# Nanobody mutants against a bacterial DUF4926 domain-containing protein

The target is a bacterial DUF4926 domain-containing protein: MKPFDVVRITRLRDDRFALQKPDQLRHPAVGDIGAIVEAYTWPSQAFEVECVDPNSGATVWLEAMYPEELELVQSYS

The starting nanobody, numbered sequentially rather than by an antibody scheme: QLQLVESGGGLVQAGGSMRLSCAASRNLFPYSNGWHRQAPGKQRELVAKIRTTYTDYADSVKGRFTISRDNTKNTVYLQMNSLKVEDTAVYYCAALPIYDLEYYWGQGTQVTVSS

Predicted structure:
């Protein structure tokens, strides 16, 4: 998985999102689709994922997600 | 659903500059956008792609081409500087939605770089 990849949230490993980002419309949920905008290797492998509303284009959430929470749907190449 | 229309192509001398535009029929926020090109007898290749402020470029155009997006005008741009004869191709605008998984393509615009 790399930047520009489209991914689906398949699980949430924990409840780390509670009460942390007031500018989001909501927290990530299983079944959500987003695009990877950045990859991290430290302290562990993670991906910054952006979920947007398909109609308005508003950011629904932008969060760091673990590889085990994600399924690759489509690469842009 | 989504329609993409390229413009700005034409004839330019090597070393020159040109700006391509891609007008979209809908807002571009849910899409990753790109420019691709196809020279005669060659396969279509990715030139540049953008999502929000994140960009990536083919090695052959890094430092010479800049992709940008104006979400208020539903338009994607490709600024091409220091053009080479090898940049001669039909340039296509593309959009990849995160929900449909099908690329939307424009009809293409010819860029011809003369020596």
């Amino acid at each position: 998985m790399k930047p520009f990849d489209v991914v689906r949230i398949t699980r949430l490993r924990d409840d780390r999102f509670a009460l942390q980002k007031p500018d989001q419309l909501r927290h990530p949920a299983v079944g959500d689709i987003g695009a990877i905008v950045e990859a991290y290797t430290w302290p562990s492998q993670a991906f910054e994922v952006e979920c947007v509303d398909p109609n308005s284009g508003a950011t629904v959430w932008l969060e760091a997600m673990y590889p085990e929470e994600l399924e690759l749907v489509q690469s842009y190449s | 659903q989504l329609q993409l229309v390229e413009s700005g192509g034409g004839l330019v001398q090597a070393g020159g500059s040109m700006r391509l535009s891609c007008a979209a029929s809908r807002n571009l926020f849910p899409y990753s956008n790109g420019w691709h090109r196809q020279a005669p007898g060659k396969q279509r290749e990715l030139v540049a792609k953008i999502r929000t402020t994140y960009t990536d470029y083919a090695d052959s155009v890094k430092g010479r081409f800049t992709i940008s997006r104006d979400n208020t005008k539903n338009t994607v741009y490709l600024q091409m500087n220091s053009l080479k004869v090898e940049d001669t191709a039909v340039y296509y605008c593309a959009a990849l939605p995160i929900y449909d998984l099908e690329y939307y393509w424009g009809q293409g615009t010819q860029v011809t770089v003369s020596s």

All structures and binding changes here are computed predictions, not measurements.

## P30R and I50Q

This double mutant, altered in CDR1 and CDR2, is predicted to bind worse than the starting nanobody. Neither can be placed reliably on the target, so contacts offer no explanation. The start remains the parent sequence.

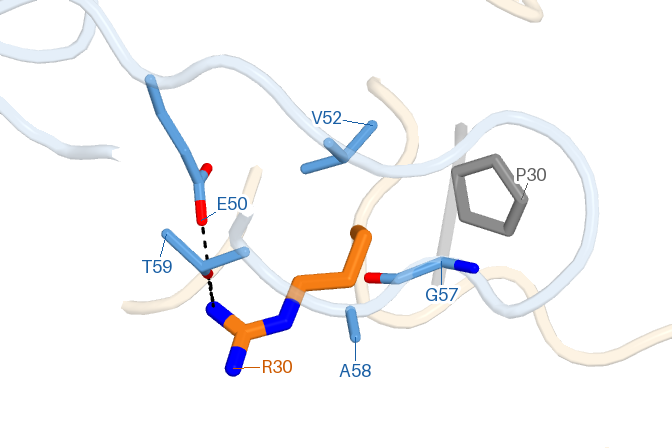
P30R near target E50, V52 and G57, with the old binder overlaid on the new pose (old side chain gray, new orange, target blue). These views use one predicted model apiece and draw its polar contacts as dashes; the description keeps to bonds found in a majority of the models.

## T55I

According to the prediction, T55I in CDR2 makes the binder no better or worse at holding the target. The binding geometry stays uncertain, and the mutation is dropped.

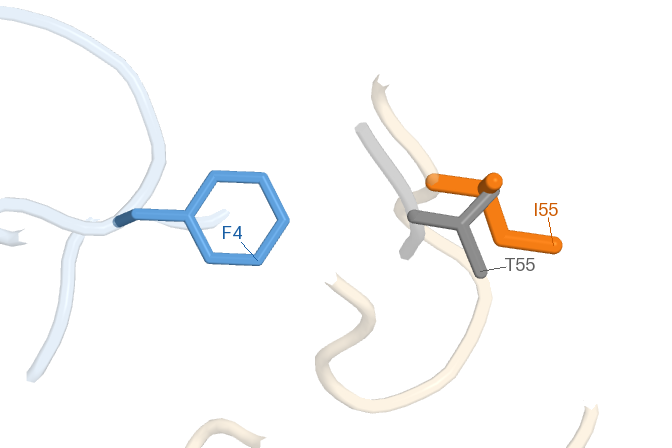
T55I beside target F4.

## N33V and R51F

This mutant is expected to associate far more readily than the parent sequence, and both mutations are kept. A credible pose emerges, with F51 in CDR2 lying against target strand residues F4, A35, V37, E50 and V52, while V33 in CDR1 only grazes target Y76. An aromatic ring plausibly suits that largely nonpolar patch, although neither mutation is tested alone.

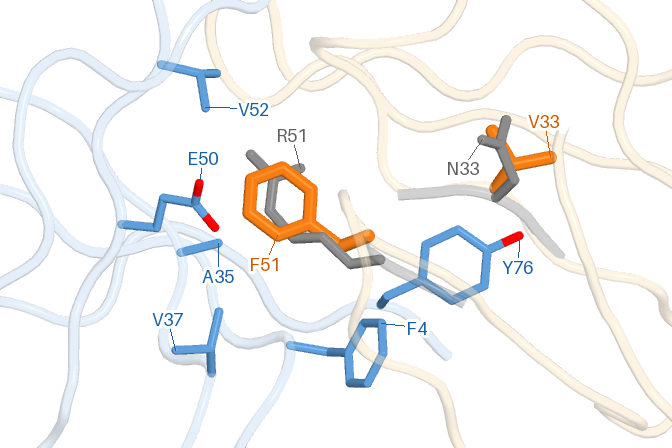
R51F and N33V with target F4, A35, V37, E50, V52 and Y76.

## P30A

Here the prediction is much stronger binding, and P30A joins the parent sequence. Alanine keeps proline's contact with target P54 but not G57. Binder F29 gains target N55 and S56, and binder I98 gains target G34, though binder N27 loses a hydrogen bond to the target S56 backbone. A small, less constrained residue may let CDR1 settle against this target loop.

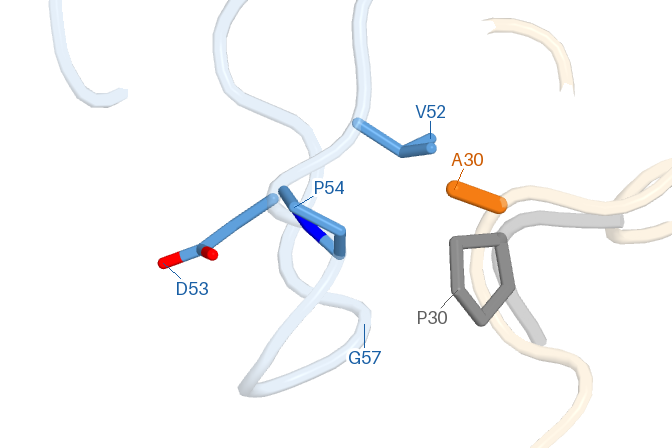
P30A with target V52, D53, P54 and G57.

## Y99F

The model has Y99F weakening the binder's hold, so tyrosine stays. This CDR3 residue packs against target I33 and P54 and hydrogen-bonds to the target V52 backbone. Phenylalanine retains only P54, suggesting that the hydroxyl anchors the ring.

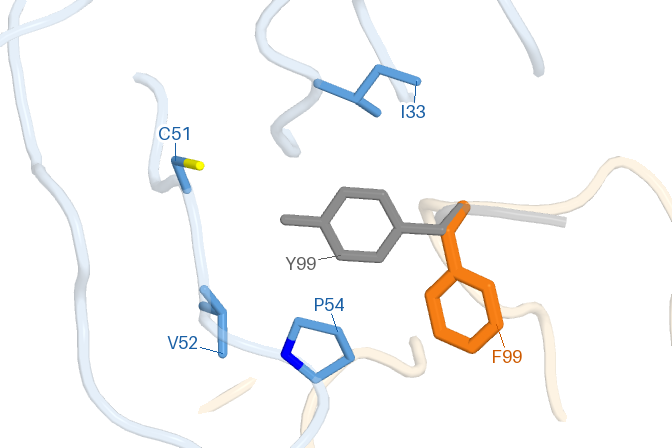
Y99F with target I33, V52 and P54.

## I50Y

The I50Y mutant is predicted to associate far less readily and is discarded. Either residue at this CDR2 position merely brushes target F4, though binder I98 loses target I33. Those contacts hardly explain so large a drop.

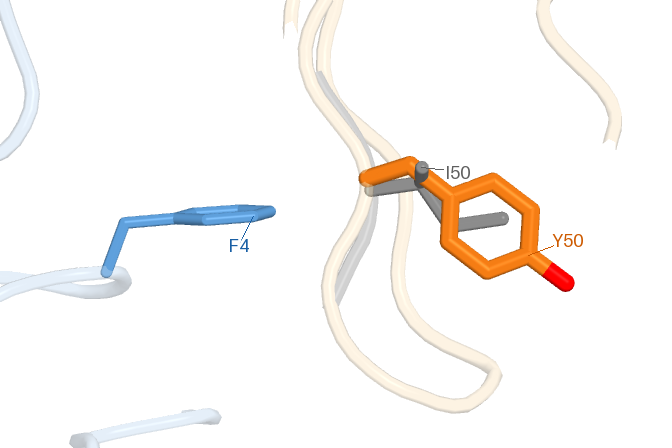
I50Y beside target F4.

## F29M

With F29M, the computed result is weaker binding, so phenylalanine stays. Its ring in CDR1 covers target N55, S56 and G57, whereas methionine reaches only G57, and CDR3 also loses some packing. A broad, flat side chain may fit this loop better than a flexible one.

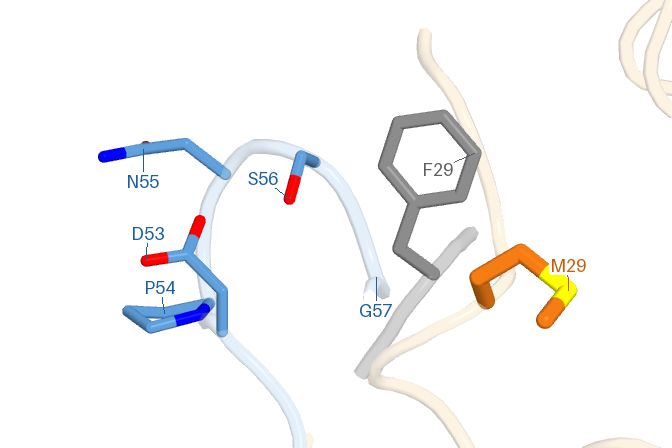
F29M with the target loop from D53 to G57.

## A94R

According to the prediction, A94R leaves the hold about the same, and it is not kept. A backbone hydrogen bond from this CDR3 position to target Y76 gives way to glancing contacts with target Y76 and S77. Binder I98 and L101 lose some packing too, so the contacts do not explain the tie.

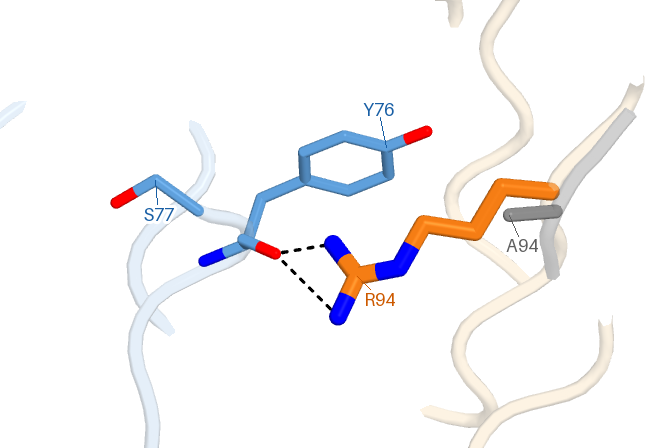
A94R with target Y76 and S77.

## S32I

The S32I mutant is expected to associate more readily and becomes the parent sequence. Serine at this CDR1 position touches target Y76, while isoleucine also reaches target F4. The larger, nonpolar side chain probably helps by bridging the two aromatic rings.

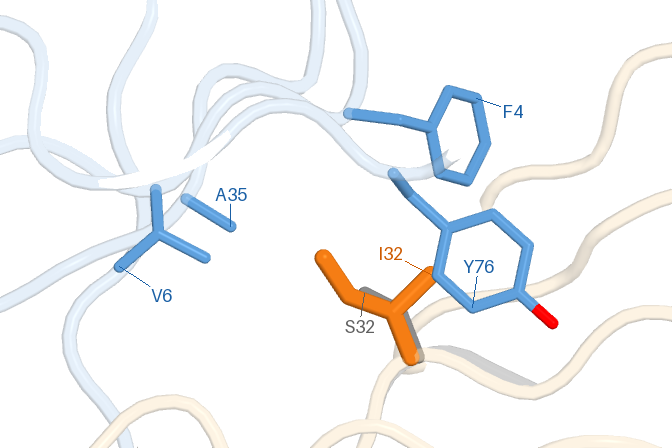
S32I with target F4, V6, A35 and Y76.

## Y54K

For Y54K in CDR2, predicted binding is about the same, so tyrosine stays. Lysine keeps the contact with target V37, adds target F4 and forms a salt bridge with target E38, while binder F51 loses target V52. The cost of stripping water from the charges may offset the gains.

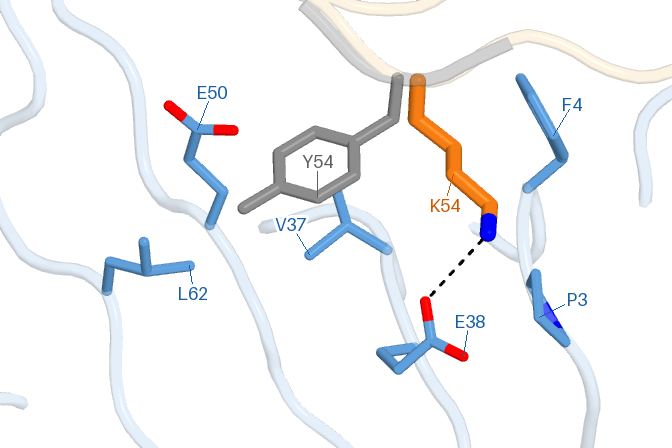
Y54K with target F4, V37 and E38.

## Y103N

In the model, Y103N neither tightens nor loosens the hold appreciably, and it is set aside. The CDR3 tyrosine packs against target Y76 and hydrogen-bonds to the backbone of target S75 and S77, whereas asparagine makes no lasting contact. These interactions at the target's very end may contribute little.

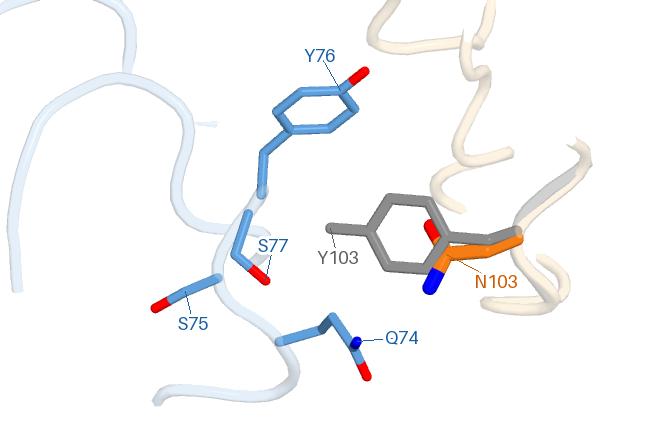
Y103N with target Q74 through S77.

## G34E

The G34E mutant is predicted to associate less readily, so CDR1 keeps its glycine. Glutamate scarcely reaches target Y76, and the glycine's backbone hydrogen bond to that residue disappears. Binder framework residues H36 and L46 lose hold of it too, suggesting that an added side chain crowds the tyrosine's pocket.

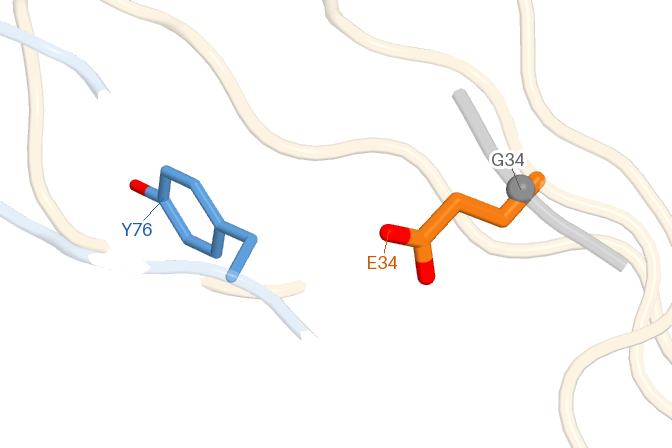
Binder G34E beside target Y76.

## F29N and T52Y

Together, these mutations give weaker predicted binding, and neither is kept. Binder N29 touches target G57 and hydrogen-bonds to its backbone, but lacks phenylalanine's packing against target N55 and S56. In CDR2, Y52 still touches target E50 but loses threonine's hydrogen bond to it. Either loss could be responsible.

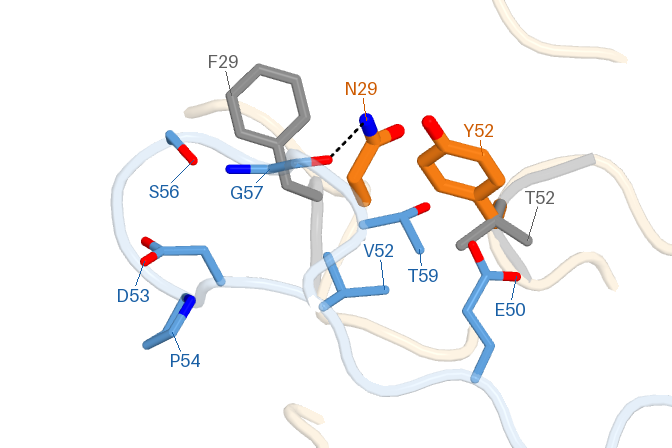
F29N and T52Y with target E50, P54, S56 and G57.

## G34D and T55V

According to the prediction, this pair worsens the binder's hold, so both are dropped. Binder D34 makes no stable target contact, and binder I32, L46 and K49 all lose target Y76. Binder position 55 skims target F4 before and after. The resemblance to G34E points toward the aspartate, without isolating it.

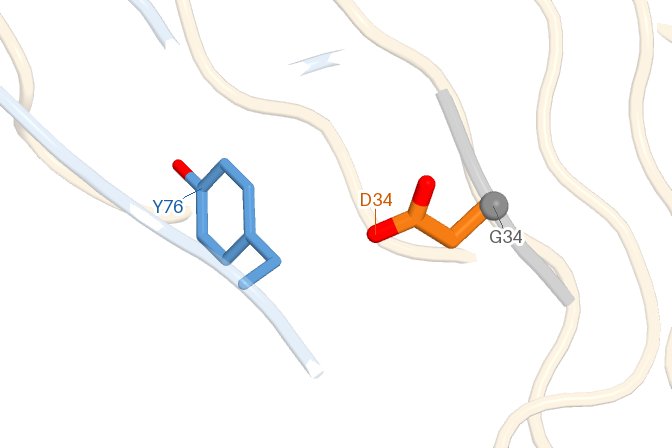
Binder G34D beside target Y76.

## G34I

The G34I mutant is expected to associate less readily than the parent sequence and is not kept. Isoleucine packs against target Y76, but the backbone hydrogen bonds to that tyrosine from binder positions 34 and 94 vanish. Since an uncharged replacement also fares worse, bulk is the likely shared problem.

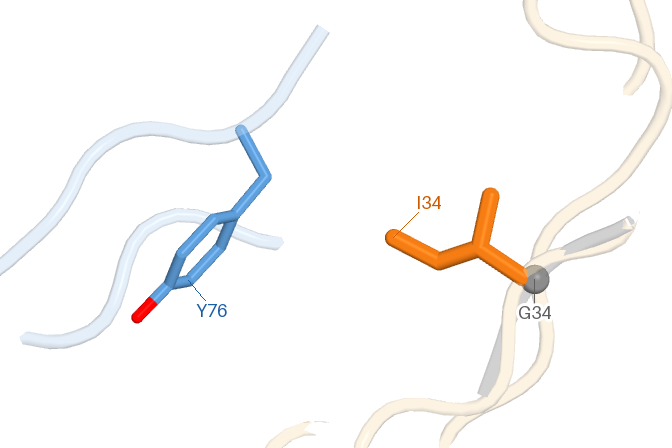
Binder G34I beside target Y76.

## F51R and Y54W

Here predicted binding is far worse, and the parent sequence stands. Binder R51 gains a salt bridge and a backbone hydrogen bond with target E50, but gives up packing against target V37, E50 and V52. Binder W54 keeps target V37 and adds E50. Polar bonds may be a poor trade for covering this patch, though tryptophan could share the blame.

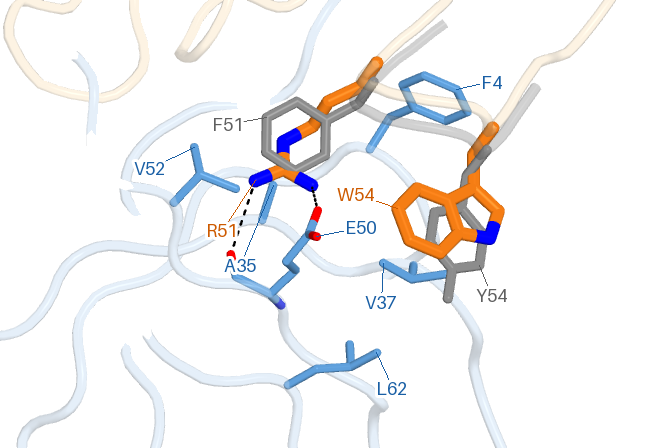
F51R and Y54W with target F4, A35, V37, E50 and V52.

## A30W

The model has A30W loosening the binder's hold, so alanine stays. Tryptophan still packs against target P54 and adds a hydrogen bond to its backbone. The contacts do not account for the decline, but it fits a preference for a small residue here.

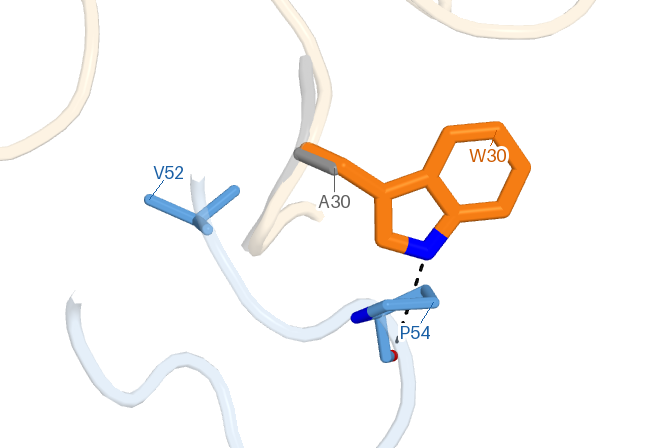
A30W with target V52 and P54.

## Y103T

The Y103T mutant is predicted to associate about as readily as the parent sequence and is not adopted. Like asparagine, threonine gives up the contacts with target S75, Y76 and S77, again suggesting that this binder tyrosine is dispensable.

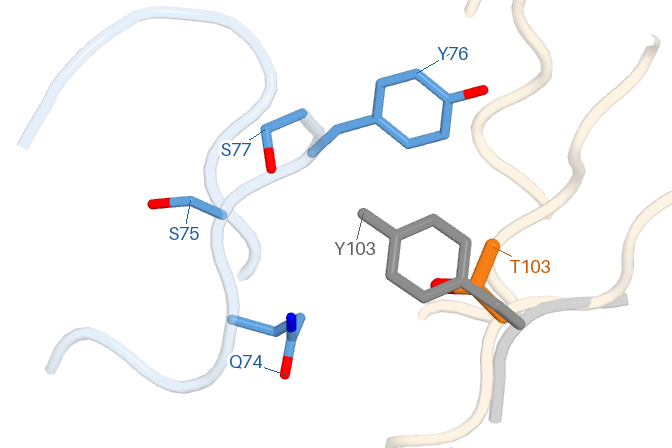
Y103T with target Q74 through S77.

## The final sequence and what the target wants

The best design carries P30A, S32I, N33V and R51F, and is predicted to bind far better than the start, with a confidently modelled interface: QLQLVESGGGLVQAGGSMRLSCAASRNLFAYIVGWHRQAPGKQRELVAKIFTTYTDYADSVKGRFTISRDNTKNTVYLQMNSLKVEDTAVYYCAALPIYDLEYYWGQGTQVTVSS

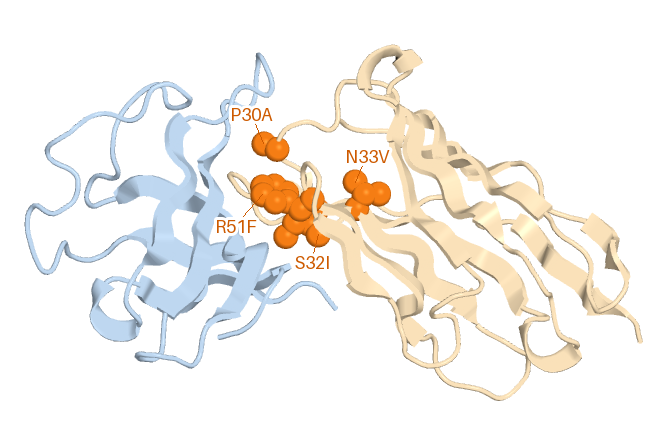
The final complex, with the target pale blue, the binder pale orange and side chains that differ from the start as orange spheres.

The predictions favor nonpolar cover for the target's strands. Binder F51 spans the patch around target F4, A35 and V37, though its effect is never isolated, and binder I32 links target F4 to Y76. Glycine at binder position 34 appears to leave room for target Y76 beside binder H36 and L46.

Along the target loop from P54 to G57, the predictions favor an aromatic ring at binder position 29, a small residue at 30 and a tyrosine at 99, whose hydroxyl can reach the nearby target backbone.

They argue against adding a side chain at binder position 34, bulk at 30, tyrosine at 50 and probably arginine at 51. Binder positions 54, 94 and 103 tolerate the single mutations tried, but none of those brings a predicted gain.